# Shaping a minibinder against a macro domain

An aspartate stood out on the target, a macro domain-containing protein: it placed a negative charge among the leucines and alanines of a helix, beside a largely nonpolar stretch of β-strands. A 77-residue minibinder was modelled against this surface. Every binding verdict here rested on a computer's assessment of a predicted complex, and neither structures nor outcomes were measured.

Target sequence: MIGIVEGNLLEATEQVIVQQVNCQGVMGSGLAKQIRAKHPEVYRMYQAQCHGKRPQDLLGSIHAVYLRDENSKPEDKYEYVVNIFGQLNYGRENVLYTNYEALRKGLAVLRDDASALGISIAIPYNLGCGLANGDWDNVVYPMIQDIFKDYGVTIYKYEG

Starting binder: MKEEQEKIIAEMKDVVSKVDGTPQSFAVLLAIKLMKDGKFETAKKFLKRRFDDETFEELSKLVSEYEKIYKILEKKK

Computed backbone of the complex, before any changes:
Amino acid sequence: MIGIVEGNLLEATEQVIVQQVNCQGVMGSGLAKQIRAKHPEVYRMYQAQCHGKRPQDLLGSIHAVYLRDENSKPEDKYEYVVNIFGQLNYGRENVLYTNYEALRKGLAVLRDDASALGISIAIPYNLGCGLANGDWDNVVYPMIQDIFKDYGVTIYKYEG
Amino acid sequence: MKEEQEKIIAEMKDVVSKVDGTPQSFAVLLAIKLMKDGKFETAKKFLKRRFDDETFEELSKLVSEYEKIYKILEKKK
Repeated sequence: MIGIVEGNLLEATEQVIVQQVNCQGVMGSGLAKQIRAKHPEVYRMYQAQCHGKRPQDLLGSIHAVYLRDENSKPEDKYEYVVNIFGQLNYGRENVLYTNYEALRKGLAVLRDDASALGISIAIPYNLGCGLANGDWDNVVYPMIQDIFKDYGVTIYKYEG
Repeated sequence: MKEEQEKIIAEMKDVVSKVDGTPQSFAVLLAIKLMKDGKFETAKKFLKRRFDDETFEELSKLVSEYEKIYKILEKKK
């Protein structure tokens, strides 16, 4: 069952929150900038992952960061940030940066891993559809509905 | 004993990185969480579903080694 709730993803009660990232090591705007500010370790580990691999090898994969280690026990309910490498590049041009096949592949891997252990997932409304210019209504939302038809997720729509 | 457990975790990450290509794969992080919570059979079942037989056999040995240490430390509490 997929639910859409009004709320801030960064206050989600699920165990995992999700974002789409580029393969160039930049979290400079939108949700990514907010996650970088709140969880600097997510940005640091994401950058390390990008520096350790070719961008093409990252595309379509996921990278998970566990937030509750010995020296970091944030009060957030979520325990993981999952970065989906759903775009090769980034920019401010009116072009499609989201690679839909890469986003679909990353979401499928996330579904498989999480569903095996009953791990709950929070997804941001308009995933891959901000500056990356994905089409939420006709492509990304139907994609999420298809991938998660047998394992429900919560979509967080932040109205501000 | 904690040092030995950390070495086991590091070795598990190394084994998975050769297959997945990332030392921080979600699957290995989930398995480690289960192990630290004492849920060793659940960790093994999950790893068996996610990896081929050769990789699983190597990981299963590491989970069992971790379990032995875990049980010793629990008795000291």

Initially, the binder's second helix laid Phe26, Leu29, Leu30, Lys33 and Leu34 against the target, while the preceding loop touched the target's Met45, Lys53 and His63. From the binder's third helix, Phe46 met the target's Ala116 and Leu117, and Arg50 formed a salt bridge with the aspartate, Asp113. Each candidate carried one swap in the binder and was compared with its parent, the best design up to that point.

## 1. Leu29Gln

Leu29, in the binder's second helix, had rested on the target's Ala64. With glutamine there, computed binding went up sharply, and this candidate became the parent. Gln29 still met Ala64, while the binder's Phe26 gained contact with the target's Val82, and Phe46 with Asp113. A polar side chain may have suited this spot while letting the aromatic rings settle more closely.

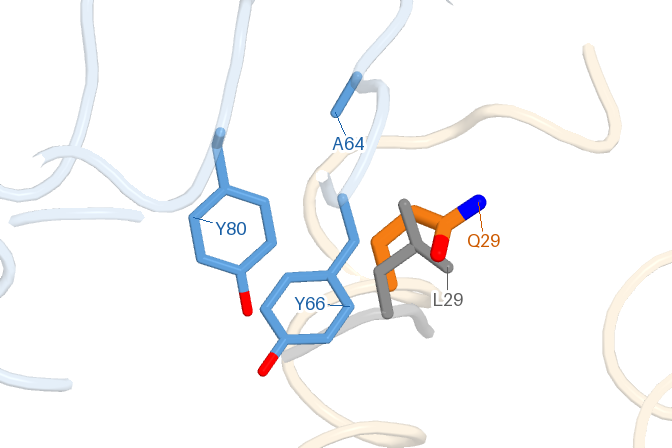
Leu29Gln near the target's Ala64, Tyr66 and Tyr80, with the old side chain gray, the new one orange and target residues blue. The close-ups each come from a single predicted structure, whose polar contacts are dashed; some don't hold up in repeat predictions, and the text doesn't count them.

## 2. Gln24Phe

The binder's loop residue Gln24 touched the target's Met45, Gln49 and His63, and hydrogen-bonded to the Ala64 backbone through both its side chain and its own backbone. Phenylalanine weakened predicted binding. It kept Met45, His63 and the bond between backbones, but lost Gln49 and the side-chain bond; the binder's Phe26 also left Ile62. A ring cannot replace an amide's hydrogen bond, which probably explained the decline.

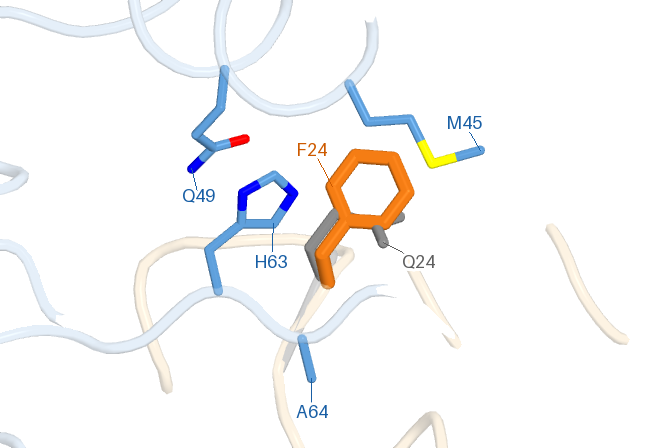
Gln24Phe beside the target's Met45, Gln49, His63 and Ala64.

## 3. Leu30Val

Leu30, in the second helix, lay against the target's Tyr80, Asp113, Leu117 and Ile119. The valine candidate was less likely to bind, by the model. Val30 touched Asp113, Ala116 and Leu117, and the binder shifted. Its loop found new contacts with the target's His63, Tyr66 and Tyr80, but gave up Met45 and backbone hydrogen bonds to Lys53 and Ala64. Valine seemed too short to hold the original arrangement.

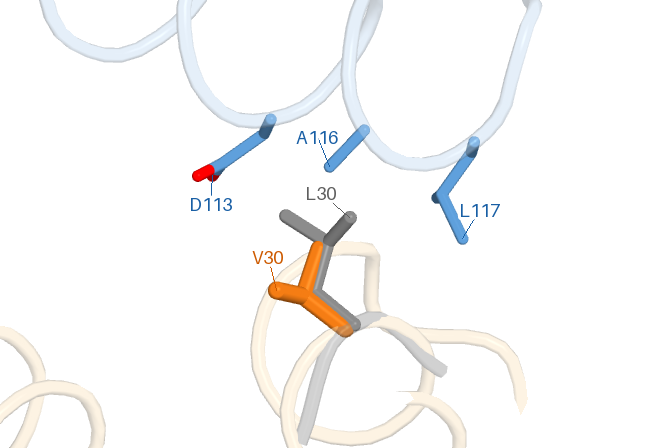
Leu30Val with the target's Asp113, Ala116 and Leu117, the old binder laid onto the new pose.

## 4. Leu30Ala

Alanine cut the same leucine, which spanned the target's Tyr80 and Leu117, to a methyl group. Computed binding fell steeply, and the model could not place the binder reliably. Together with the milder loss for valine, this suggested a hydrophobic space that needed filling.

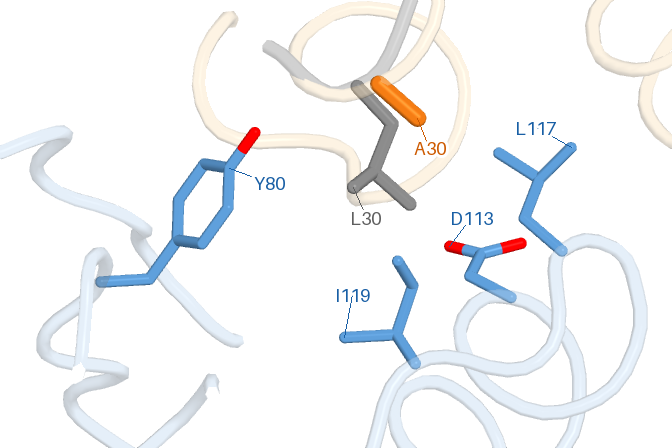
Leu30Ala laid onto the parent's pose, near the target's Tyr80, Asp113, Leu117 and Ile119.

## 5. Thr22Phe

In the binder's loop, Thr22 hydrogen-bonded to the target's Gln49 and touched His63. Predicted binding was much weaker with phenylalanine, and no dependable complex emerged. The swap removed a hydroxyl and added a bulky ring, either of which could have unsettled this polar contact.

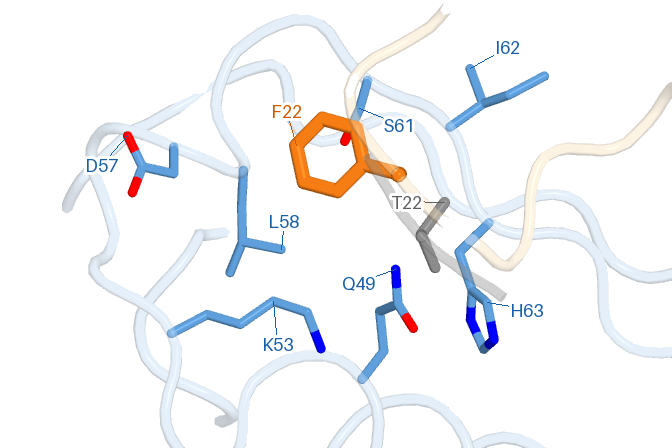
Thr22Phe near the target's Gln49, Lys53, Ile62 and His63.

## 6. Phe26Tyr

The binder's Phe26 sat in a pocket between strands and helix, formed by the target's Val16, Ile62, Ala64, Tyr80, Val82, Leu110, Asp113 and Ala114. Adding tyrosine's hydroxyl made binding far less likely, by the model, and left the pose uncertain. The mostly nonpolar pocket plausibly lacked room or a partner for that group.

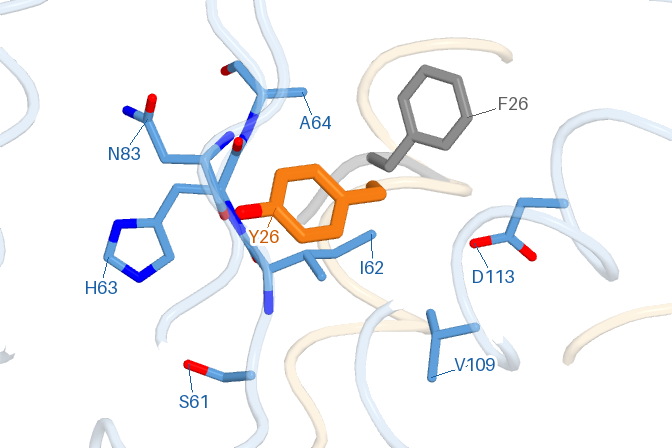
Phe26Tyr laid onto the parent's pose, near the target's Ile62, His63, Ala64 and Asp113.

## 7. Phe26Leu

Leucine replaced the same ring, nestled among the target's Ile62, Val82 and Leu110. Computed binding went down a long way, with no trustworthy placement. Hydrophobicity alone appeared insufficient, since a smaller, branched side chain would not fill the pocket as a flat ring did.

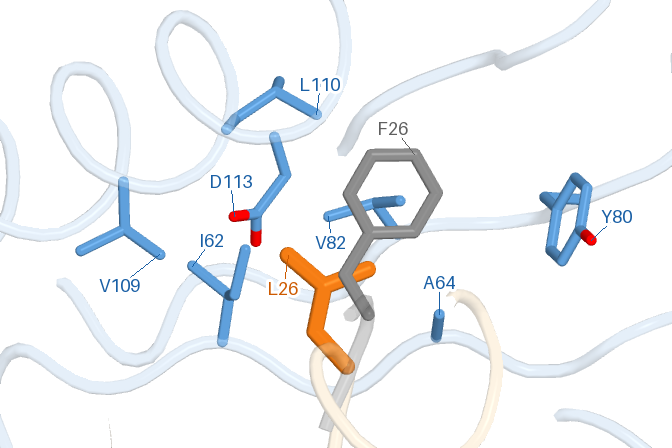
Phe26Leu among the target's Ile62, Ala64, Tyr80, Val82 and Leu110.

## 8. Arg49Tyr

Arg49, in the binder's third helix, leaned on the target's Ala116. Tyrosine gave much weaker predicted binding. It made no lasting target contact, and the binder also lost Gln24's contact with Met45 and Phe46's with Asp113. Arginine's flexible reach, or its charge near the target's aspartates, may have helped seat this helix.

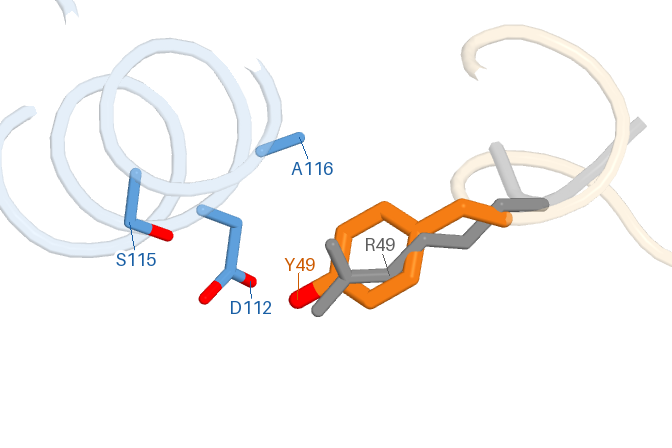
Arg49Tyr near the target's Asp112, Ser115 and Ala116.

## 9. Phe46Trp

Phe46, also in the third helix, covered the target's Asp113, Ala116 and Leu117. With tryptophan, the model rated binding far less likely and settled on no convincing arrangement. The double ring was perhaps too large to lie against the target helix.

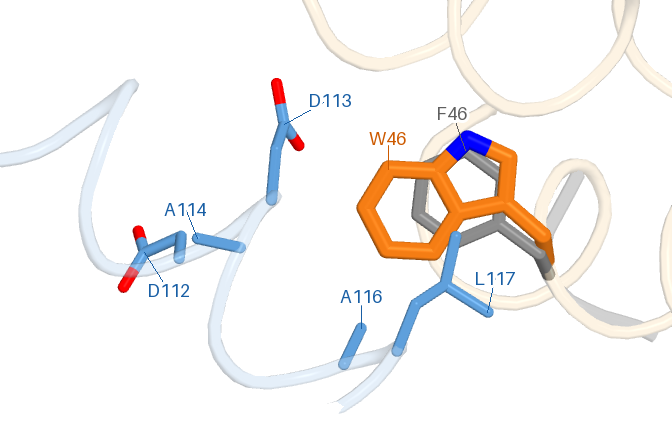
Phe46Trp laid onto the parent's pose, beside the target's Asp113, Ala116 and Leu117.

## 10. Phe46Tyr

Tyrosine made a smaller addition to the ring that lay over the target's Ala116 and Leu117. Computed binding dropped heavily, and the binder's position became uncertain. Both replacements added bulk and a polar group, so this position seemed to prefer a plain phenyl ring.

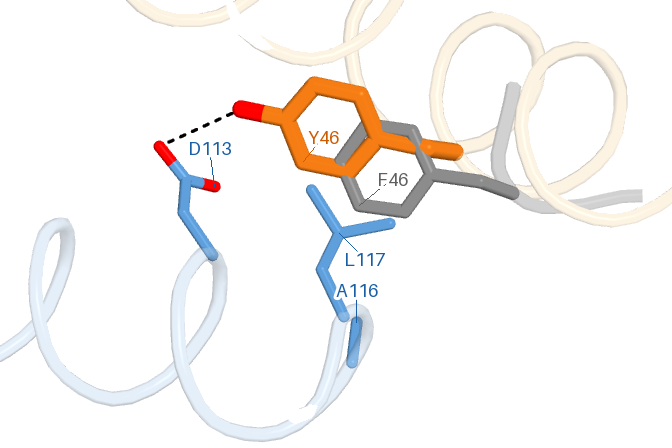
Phe46Tyr beside the target's Asp113, Ala116 and Leu117.

## 11. Lys13Glu

Lys13, in the binder's first helix, had no steady contact with the target. Reversing its charge strengthened predicted binding, and Glu13 joined Gln29 in the new parent. The glutamate likewise stayed clear of the target, and the only contact change was that the binder's Phe46 left Asp113. The contacts did not explain the gain.

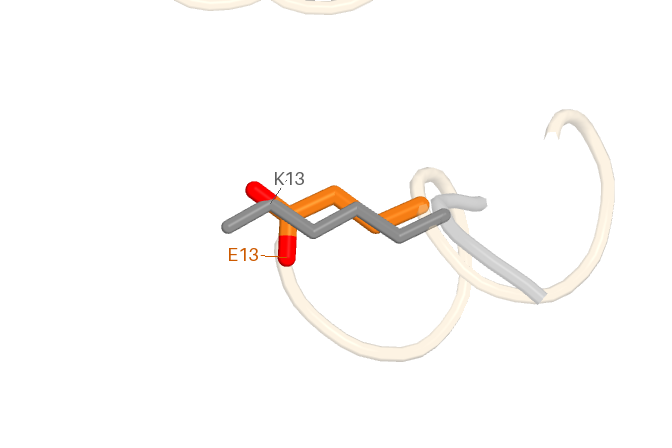
Lys13Glu, with no target residue close enough to be drawn.

## 12. Lys33Glu

Lys33, in the second helix, lay on the target's Tyr66. The glutamate candidate was much less likely to bind, by the model, which found no reliable pose for it. Repulsion from the target's nearby Asp69 and Glu79 was one possible cause.

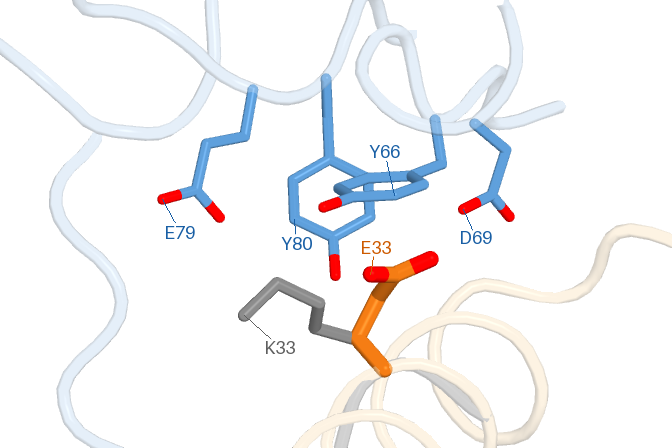
Lys33Glu laid onto the parent's pose, near the target's Tyr66, Asp69, Glu79 and Tyr80.

## 13. Lys33Gly

Glycine removed the lysine side chain that rested on the target's Tyr66. Computed binding went up, and Gly33 was carried forward with Glu13 and Gln29. The glycine only grazed Tyr66 and Tyr80, but the binder's Gln29 now pressed on Ala64 and Tyr80 and made a backbone hydrogen bond with the latter. Its Thr22 lost His63, and Phe26 lost Tyr80. The helix may have settled differently against the strands once the side chain was gone.

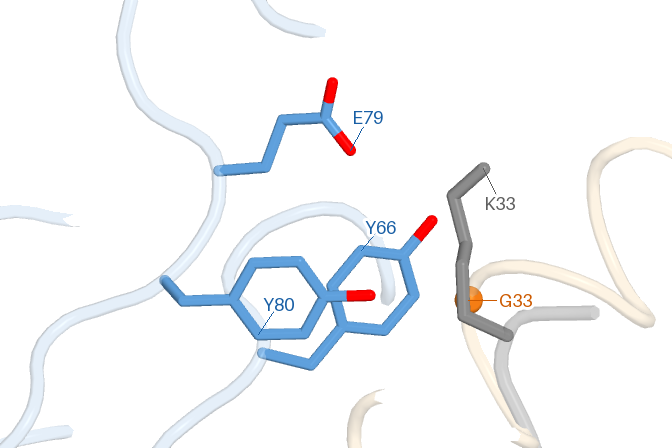
Lys33Gly near the target's Tyr66, Glu79 and Tyr80.

## 14. Phe26Val

In this parent, Phe26 still contacted the target's Val16, Ile62, Ala64, Val82, Leu110, Asp113 and Ala114. Valine left predicted binding far weaker and the pose unresolved. Like leucine, it probably left too much of the pocket empty.

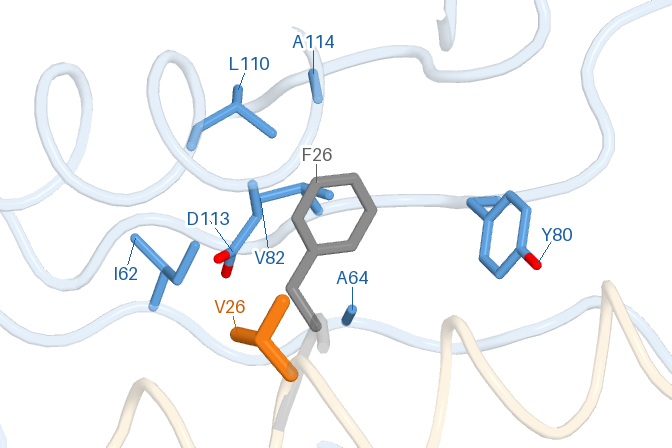
Phe26Val among the target's Ile62, Ala64, Val82, Leu110 and Ala114.

## 15. Gly33Ala

Alanine added a methyl group where the binder's Gly33 brushed the target's Tyr66 and Tyr80. Computed binding fell sharply, and no credible complex was found. The methyl might have crowded the tyrosines in the adjusted fit. Size alone could not be the explanation, however, because lysine had been accommodated here earlier.

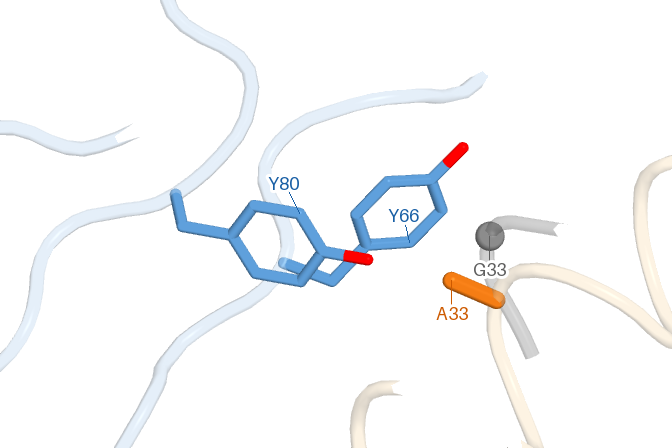
Gly33Ala beside the target's Tyr66 and Tyr80.

## 16. Phe26Gly

This swap stripped away the ring that reached the target's Val16, Val82 and Leu110. By the model, binding became far less likely, and the binder had no well-defined position. Glycine would have vacated the pocket and may also have loosened the second helix.

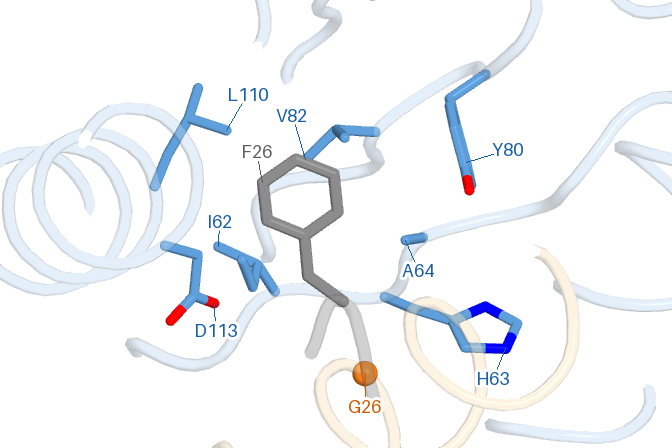
Phe26Gly near the target's Ile62, Ala64, Val82, Leu110 and Asp113.

## 17. Leu30Met

Methionine replaced the binder's Leu30, still lodged against the target's Tyr80, Asp113, Leu117 and Ile119. Predicted binding weakened greatly, without a dependable pose. Methionine is hydrophobic and similar in volume, so this result, alongside valine and alanine, pointed to a need for leucine's particular length and branching.

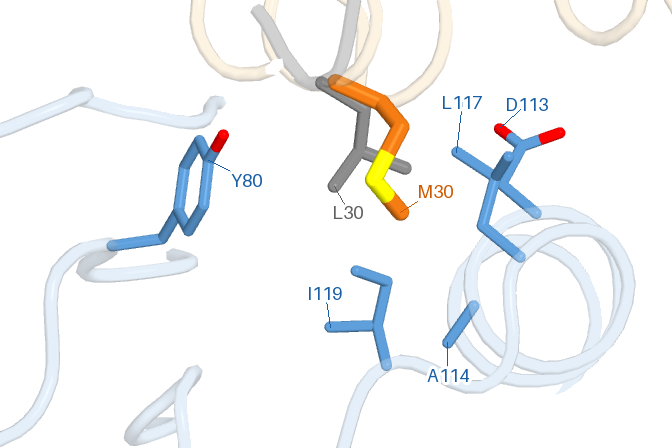
Leu30Met laid onto the parent's pose, near the target's Tyr80, Asp113, Leu117 and Ile119.

## 18. Phe26Tyr

Tyrosine again replaced the ring enclosed by the target's Ile62, Val82 and Leu110, now in the parent carrying Glu13 and Gly33. Computed binding went down steeply, and the model could not position the binder with confidence. The intervening swaps had apparently made the pocket no more receptive to a hydroxyl.

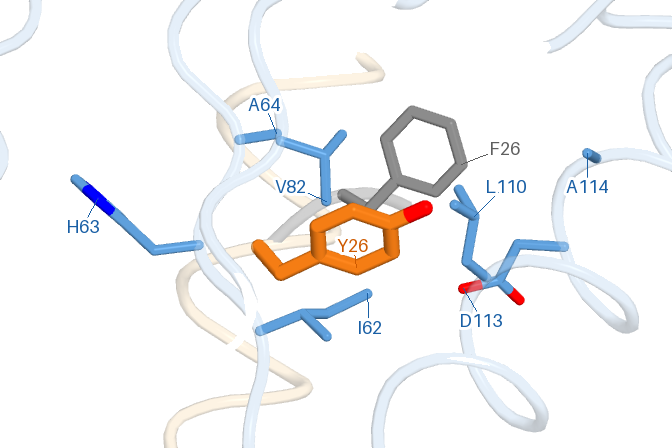
Phe26Tyr among the target's Ile62, Ala64, Val82, Leu110 and Asp113.

## The resulting design and the target's preferences

The best design was candidate 13, which combined Lys13Glu, Leu29Gln and Lys33Gly. Its predicted binding was far stronger than that of the starting design, and its interface was modelled with confidence.

Final binder: MKEEQEKIIAEMEDVVSKVDGTPQSFAVQLAIGLMKDGKFETAKKFLKRRFDDETFEELSKLVSEYEKIYKILEKKK

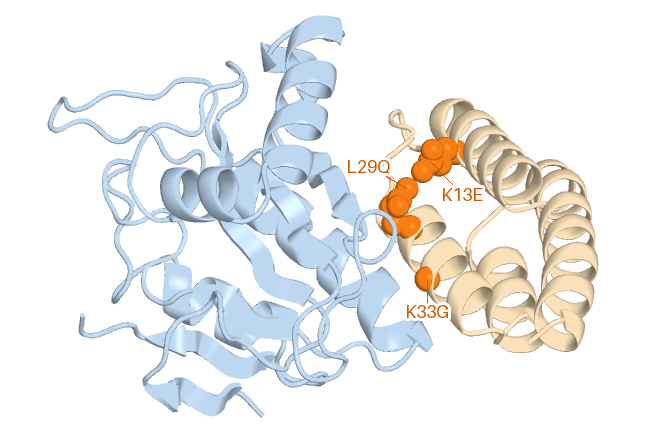
The whole final complex, with the target pale blue, the binder pale orange and the side chains that differ from the start as orange spheres.

The predictions favored a closely fitted hydrophobic core. The binder's Phe26 filled the pocket between the target's strands and helix, Leu30 spanned Tyr80, Leu117 and Ile119, and Phe46 covered Ala116 and Leu117. Every replacement tried at these positions lowered computed binding, even those with similar chemistry.

Around that core, the model preferred polar side chains: the binder's Thr22 bonding to the target's Gln49, Gln24 bonding to the Ala64 backbone, Gln29 beside Tyr80, and arginine at position 49. The binder's Arg50 kept its salt bridge to Asp113, while Ile32 and Lys36 lay on Tyr66, although none of these was varied. Glycine did best at binder position 33, and glutamate was favored at 13 for reasons that remained unclear.

The changes to avoid, by these predictions, were shrinking or reshaping the binder's Phe26 or Leu30, adding bulk or a hydroxyl to Phe26 or Phe46, putting aromatic rings at positions 22, 24 or 49, and placing glutamate or alanine at 33.